User: A lone phenylalanine sits on a strand at the site this antibody Fv is designed to recognize. The target is a ribonuclease R winged-helix domain-containing protein from the DPANN group.

Target sequence: MIKEADNLRKNILKIIQKNANPISTQDISTELQKPWHSIQTRCLRLQIENKITGFRVGRINLWQAK

Starting Fv: VH: QVQLVQSGAEVKKPGASVKVSCKASGYTFTKYAISWVRQAPGQGIEWMGWILTDSGDTNYAQKVQGRVTMTTDRSTSTAYMDLRSLRSDDTAVYYCARTEYSYEGGLLEMGGMDVWGQGTTVTVSS VL: DVVMTQSPLSLPVTLGQPASISCRSSQSLPDEILRQILNWFQQRPGQSPRRLIYKASNRASGVPDRFSGSGSGTDFTLKISRVEAEDVGFYYCMQNLPKDPTFGGGTKVEIK

How do they meet?

Reply: All structures and binding changes here are computational predictions, with no experimental observation behind them. Numbering is sequential along each chain.

In CDR-H3, heavy-chain Leu107 lies against that phenylalanine, target Phe55, along with Gly54, Asn61 and Trp63. Heavy-chain Leu108 forms a backbone-to-backbone hydrogen bond with target Arg56. Light-chain CDR-L1 covers target Asn21 and the hydrophobic patch of Val57, Ile60 and Leu62, while CDR-L3 reaches Phe55, Gln64 and Ala65. This design is our initial baseline.

User: What does light-chain p.Pro30Tyr + p.Ile37Trp do in CDR-L1?

Reply: It is predicted to be severely damaging. In the baseline, light-chain Pro30 grazes target Pro22, Asp27 and Leu62, and light-chain Ile37 rests on target Val57. Large aromatics may crowd this surface, but the mutant cannot be placed reliably enough to tell.

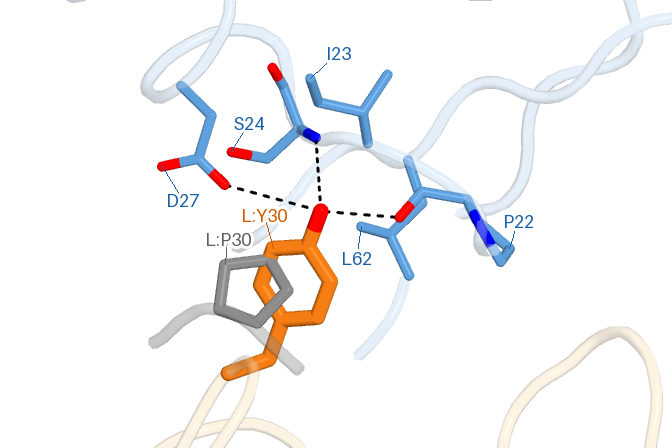
Light-chain p.Pro30Tyr, with the old side chain in gray, the new in orange, and target residues including Pro22, Asp27 and Leu62 in blue. Throughout, dashed lines are the polar contacts of just the one model drawn; some don't hold up in repeat predictions, and the text doesn't count them.

User: And heavy-chain p.Leu107Phe + light-chain p.Gln27His?

Reply: This mutant is predicted to be highly damaging, with no dependable binding pose. A rigid ring replaces the leucine beside target Phe55 and Trp63, and histidine replaces a glutamine that hydrogen-bonds to target Asn21. Either could be responsible.

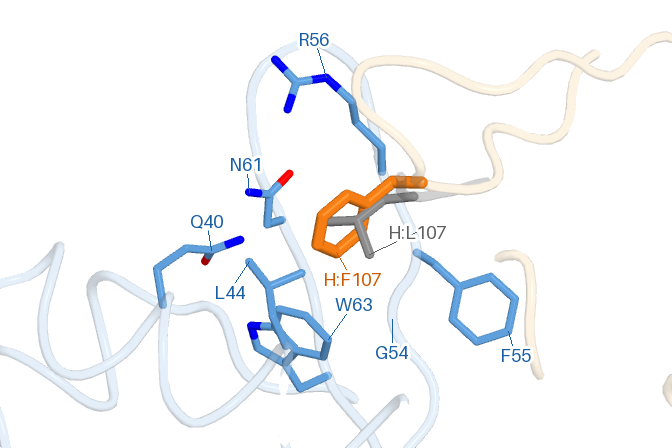
Heavy-chain p.Leu107Phe near target Gly54, Phe55, Asn61 and Trp63.

User: What about heavy-chain p.Leu108Arg + p.Glu109Asp?

Reply: That pair is predicted to be damaging. Arginine keeps the backbone bond to target Arg56. Aspartate still touches Arg56 but loses glutamate's hydrogen bond to the target Gly58 backbone, perhaps because it is shorter. Light-chain Lys99 also loses its bond to target Ala65, and new contacts elsewhere do not compensate.

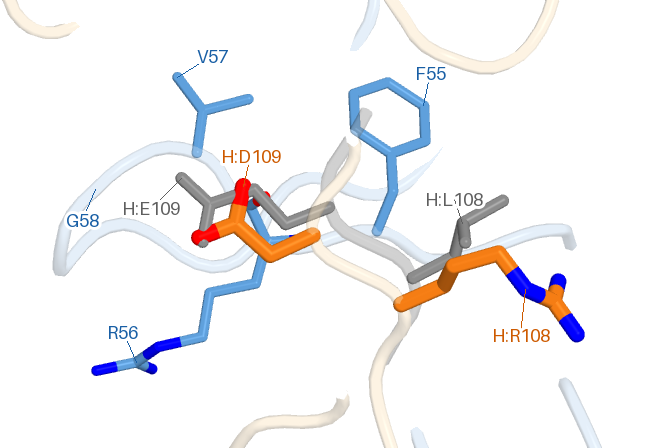
Heavy-chain p.Leu108Arg + p.Glu109Asp beside target Phe55 through Gly58.

User: How does heavy-chain p.Gly106Glu + p.Leu107Tyr fare?

Reply: It is predicted to be very damaging, and its placement is uncertain. A glycine that skims target Gln47 gains a charged side chain, and the leucine against target Phe55 becomes a bulky phenol. Reduced loop flexibility or crowding could explain the result.

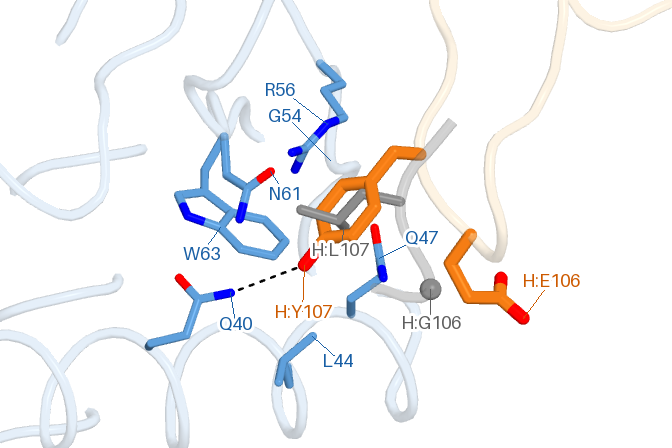
Heavy-chain p.Gly106Glu + p.Leu107Tyr near target Leu44, Gln47 and Trp63.

User: Suppose we combine heavy-chain p.Leu107Phe + light-chain p.Leu29His.

Reply: The combination is predicted to be severely damaging. It replaces the leucines contacting target Phe55 and Asn21, respectively, and no trustworthy complex emerges. Suspicion of the heavy-chain phenylalanine grows, although it again has a partner substitution.

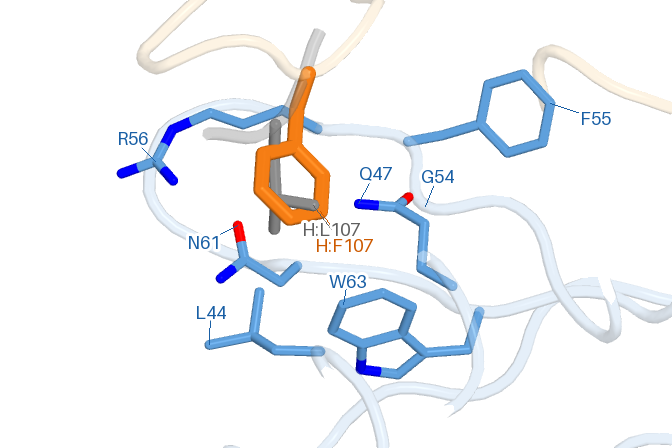
Heavy-chain p.Leu107Phe among target Leu44, Phe55 and Trp63.

User: What happens with heavy-chain p.Leu107Glu + light-chain p.Asp31Ser?

Reply: This is predicted to be strongly damaging, without a reliable pose. Putting a carboxylate where leucine meets target Phe55 and Trp63 would probably carry a desolvation cost. Serine also replaces an aspartate that leans on target Ile60.

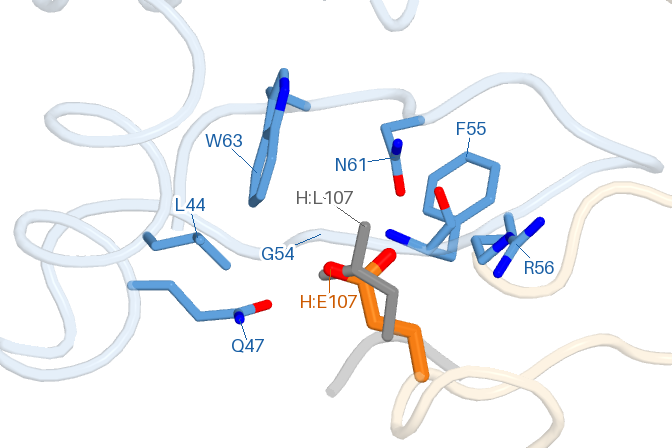
Heavy-chain p.Leu107Glu near target Phe55, Arg56 and Trp63.

User: And heavy-chain p.Leu107Val + light-chain p.Lys99Tyr?

Reply: This mutant is predicted to be advantageous and becomes the baseline. Valine retains target Gly54, Phe55 and Trp63 while exchanging Asn61 for Arg56. In CDR-L3, tyrosine gives up lysine's contact with target Gln64 and its bond to the Ala65 backbone, settling against Thr53 and Phe55. An aromatic ring plausibly suits that strand surface, though the credit cannot be divided. Meanwhile, light-chain Ser28 gains a hydrogen bond to target Asn21, and light-chain Leu29 moves from target Asn21 to Pro22.

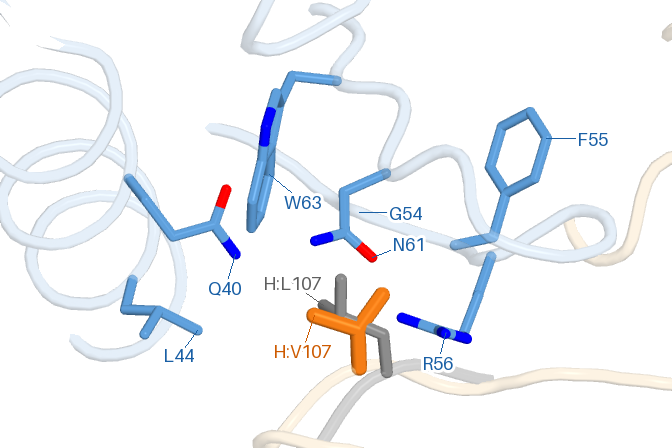
Heavy-chain p.Leu107Val beside target Gly54, Phe55, Arg56 and Trp63.

User: What follows from heavy-chain p.Gly105Ala + light-chain p.Leu29Ala?

Reply: Together they are predicted to be highly damaging. The heavy-chain alanine only brushes target Leu44, as glycine does, plus Gln40. The light-chain alanine loses leucine's packing against target Pro22 and scarcely reaches Asn21, suggesting a loss of useful nonpolar surface.

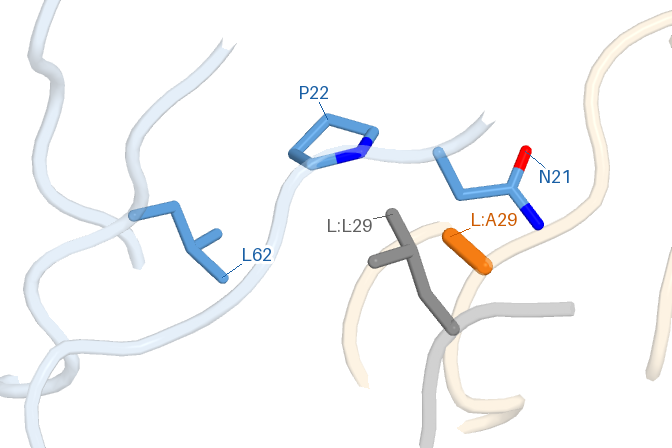
Light-chain p.Leu29Ala near target Asn21, Pro22 and Leu62.

User: How about heavy-chain p.Leu108Ala + light-chain p.Ile33Leu?

Reply: That mutant is predicted to be severely damaging. The Fv docks differently: the heavy-chain backbone bond to target Arg56 disappears, and light-chain residue 33 leaves target Val57, Ile60 and Leu62 for Thr41 and Leu44. The larger heavy-chain side chain may help position its backbone, but this pair does not isolate that effect.

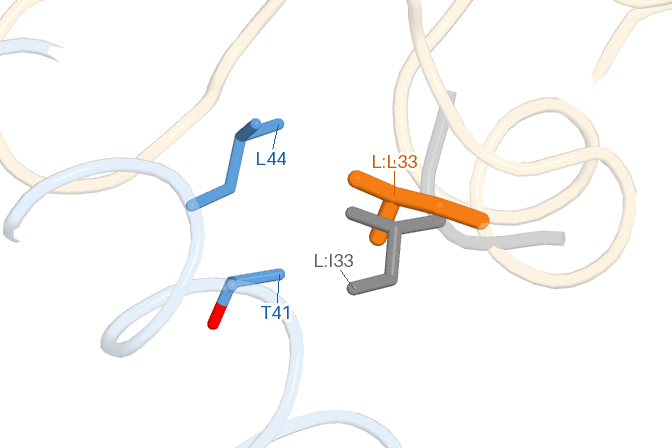
Light-chain p.Ile33Leu near target Thr41 and Leu44, with the old binder overlaid on the new pose.

User: What of heavy-chain p.Gly106Lys + light-chain p.Ser28Ala?

Reply: It is predicted to be damaging. Lysine preserves the backbone hydrogen bond that glycine makes to target Gln47 in this baseline. Alanine, lacking a hydroxyl, loses the bond to target Asn21, and light-chain Leu29 leaves target Pro22. These losses may outweigh a new bond from the heavy-chain Glu104 backbone to target Arg56.

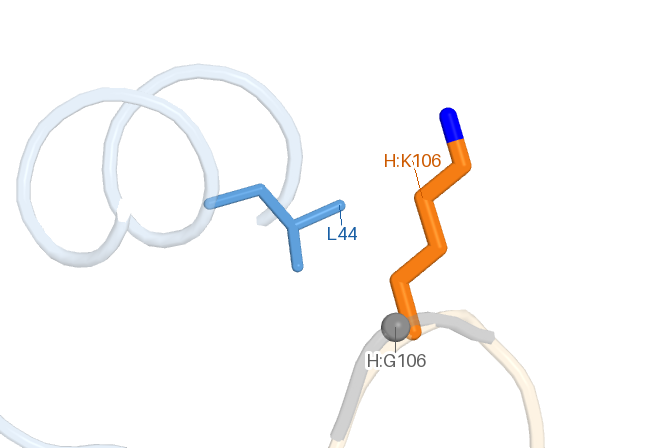
Heavy-chain p.Gly106Lys beside target Leu44.

User: And light-chain p.Gln27Ser + p.Ile33Phe?

Reply: The pair is predicted to be very damaging. Serine loses glutamine's faint contact with target Asn21 and Pro22. Phenylalanine keeps target Ile60 but loses Val57 and Leu62, so a flat ring may fit this patch less well than a branched aliphatic side chain.

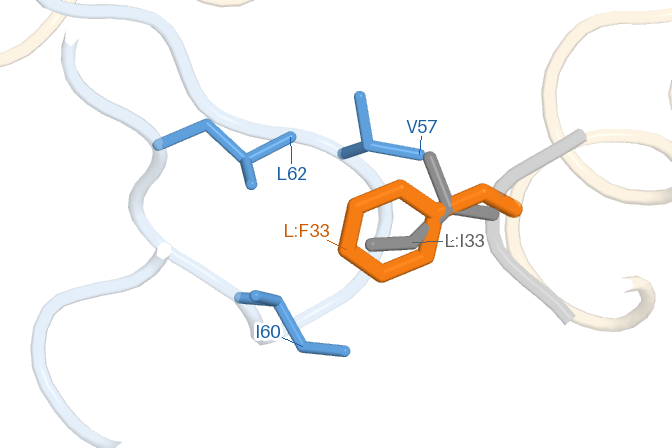
Light-chain p.Ile33Phe with target Val57, Ile60 and Leu62.

User: What does heavy-chain p.Leu108Ile + p.Glu109Lys do?

Reply: It is predicted to be strongly damaging. Isoleucine keeps the backbone bond and adds contact with target Phe55, but lysine hardly reaches target Arg56, where glutamate packs. Repulsion between positive charges is a plausible cause. The Fv also shifts, and light-chain Ser28 loses its bond to target Asn21.

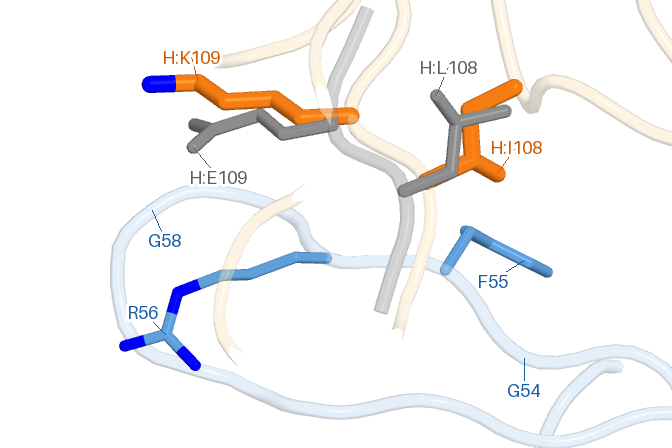
Heavy-chain p.Leu108Ile + p.Glu109Lys near target Phe55, Arg56 and Gly58.

User: Consider light-chain p.Leu29Ile + p.Pro98Asp.

Reply: These substitutions are predicted to be severely damaging, leaving the binding geometry unresolved. In the baseline, the leucine meets target Pro22 and the proline meets target Phe55. Aspartate would put charge beside that aromatic ring and might loosen CDR-L3, while isoleucine's branching could disturb CDR-L1.

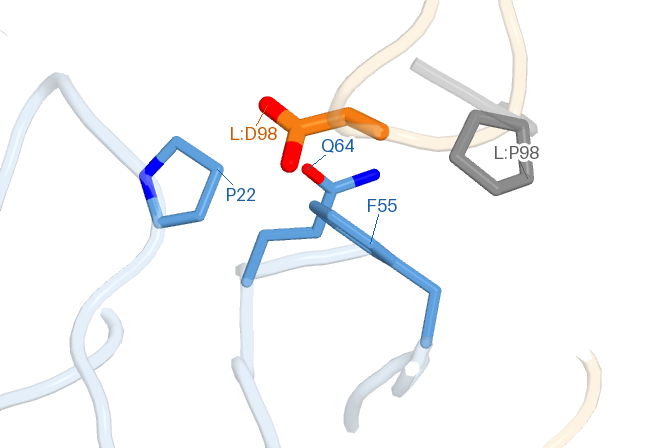
Light-chain p.Pro98Asp, overlaid on the baseline pose, near target Pro22, Phe55 and Gln64.

User: What about heavy-chain p.Val107Leu + light-chain p.Gln36Glu?

Reply: This pair is predicted to be advantageous, and both enter the baseline. The restored leucine regains target Asn61 in place of Arg56. In CDR-L1, glutamate stays on target Val57 but loses glutamine's bond to the Gly58 backbone, and light-chain Leu29 loses target Pro22. The contacts do not readily explain the gain, although negative charge might suit nearby target Arg56 and Arg59.

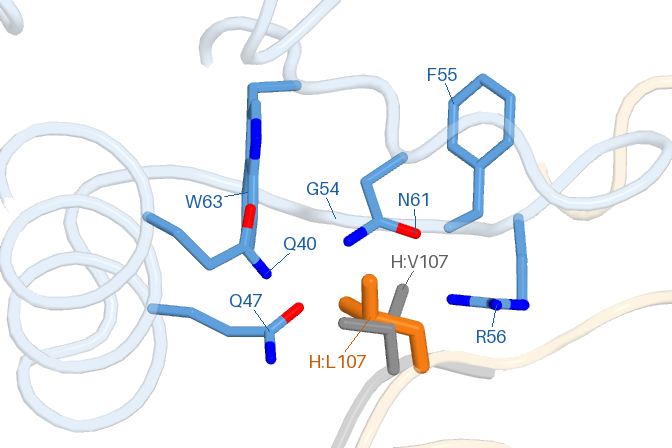
Heavy-chain p.Val107Leu among target Phe55, Arg56, Asn61 and Trp63.

User: And heavy-chain p.Gly106Asp + light-chain p.Tyr99Pro?

Reply: The mutant is predicted to be highly damaging. Aspartate's backbone bonds to target Gln47, which glycine now only grazes, but proline trades tyrosine's contacts with target Thr53 and Phe55 for Pro22 and Gln64. Heavy-chain Leu107 and light-chain Leu97 also lose target Phe55. Heavy-chain Leu108 picks it up, yet disrupted packing around that ring may explain the decline.

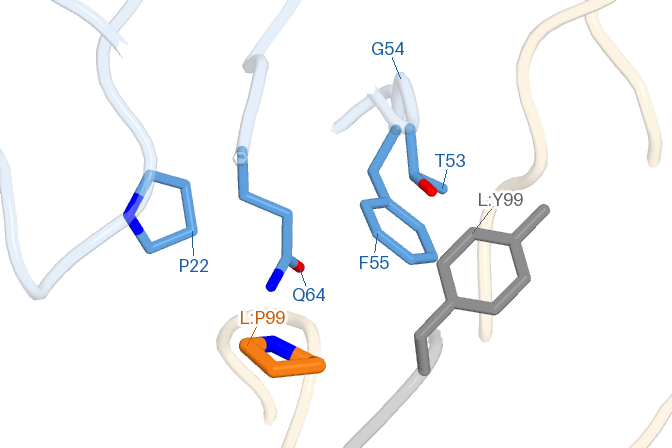
Light-chain p.Tyr99Pro near target Pro22, Thr53, Phe55 and Gln64.

User: How does heavy-chain p.Tyr103Ile + light-chain p.Ile33Leu compare?

Reply: It is predicted to be advantageous and becomes the baseline. Heavy-chain residue 103, in CDR-H3, has no persistent target contact before or after, and the light-chain leucine covers target Val57, Ile60 and Leu62 just as isoleucine does. The benefit may be indirect: heavy-chain Leu107 adds target Leu44 and Arg56, and heavy-chain Glu109 adds target Val57. The earlier result with light-chain p.Ile33Leu may therefore reflect its partner substitution or a different baseline.

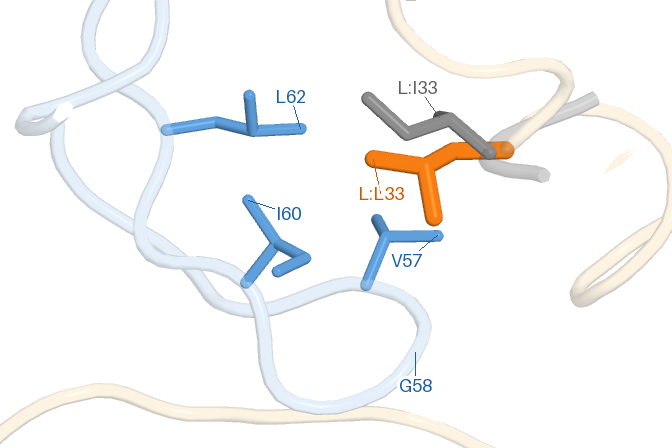
Light-chain p.Ile33Leu beside target Val57, Ile60 and Leu62.

User: What happens with light-chain p.Ser28Asn + p.Glu36Thr?

Reply: This is predicted to be very damaging. Serine's bond to target Asn21 and glutamate's packing against target Val57 and Gly58 both vanish as the Fv adopts another pose. Neither replacement holds a steady contact, suggesting that polarity alone is insufficient.

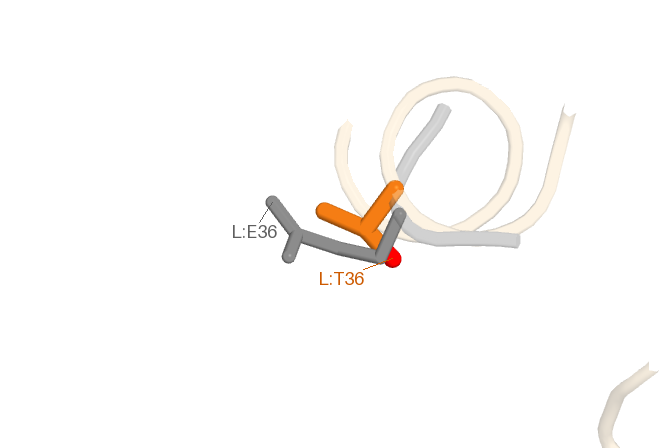
Light-chain p.Glu36Thr, with the old binder overlaid on the new pose and no target residue close enough to draw.

User: And heavy-chain p.Leu107Phe + p.Leu108Ile?

Reply: That combination is predicted to be strongly damaging. Phenylalanine touches the same target residues as leucine, and isoleucine retains the backbone bond to target Arg56, so the contacts offer no explanation. Strain from the ring or the altered branching is possible.

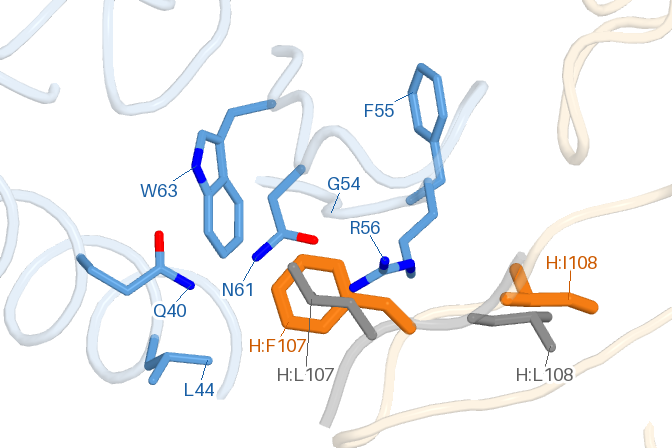
Heavy-chain p.Leu107Phe + p.Leu108Ile near target Leu44, Phe55, Arg56 and Trp63.

User: Which design comes out best overall?

Reply: The one carrying heavy-chain p.Tyr103Ile + light-chain p.Ile33Leu + light-chain p.Gln36Glu + light-chain p.Lys99Tyr, with heavy-chain Leu107 restored. Relative to the start, this set is predicted to be highly advantageous, and its interface is modelled with confidence.

Final Fv: VH: QVQLVQSGAEVKKPGASVKVSCKASGYTFTKYAISWVRQAPGQGIEWMGWILTDSGDTNYAQKVQGRVTMTTDRSTSTAYMDLRSLRSDDTAVYYCARTEYSIEGGLLEMGGMDVWGQGTTVTVSS VL: DVVMTQSPLSLPVTLGQPASISCRSSQSLPDELLREILNWFQQRPGQSPRRLIYKASNRASGVPDRFSGSGSGTDFTLKISRVEAEDVGFYYCMQNLPYDPTFGGGTKVEIK

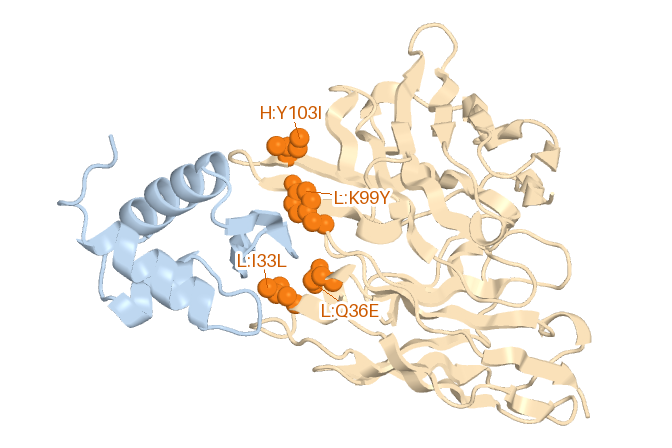
The whole final complex, with the target in pale blue, the binder in pale orange and side chains that differ from the start as orange spheres.

User: What does this target want from a binder?

Reply: Because the substitutions come in pairs, individual preferences are inferences. The predictions favor surrounding target Phe55 with an aliphatic residue at heavy-chain 107, leucine or valine, together with light-chain Leu97, Pro98 and the aromatic Tyr99. They also favor leucine or isoleucine at light-chain 33 over target Val57, Ile60 and Leu62, supported by nonpolar light-chain Leu29, Pro30 and Ile37.

Around this packing, they favor the heavy-chain Leu108 backbone bond to target Arg56, glutamates at heavy-chain 109 and light-chain 36 near target Val57 and Gly58, and a small hydroxyl side chain at light-chain 28 for target Asn21. They argue against aromatics or an acidic residue at heavy-chain 107, positive charge at heavy-chain 109, bulky rings in CDR-L1, and replacing heavy-chain Gly105 or Gly106.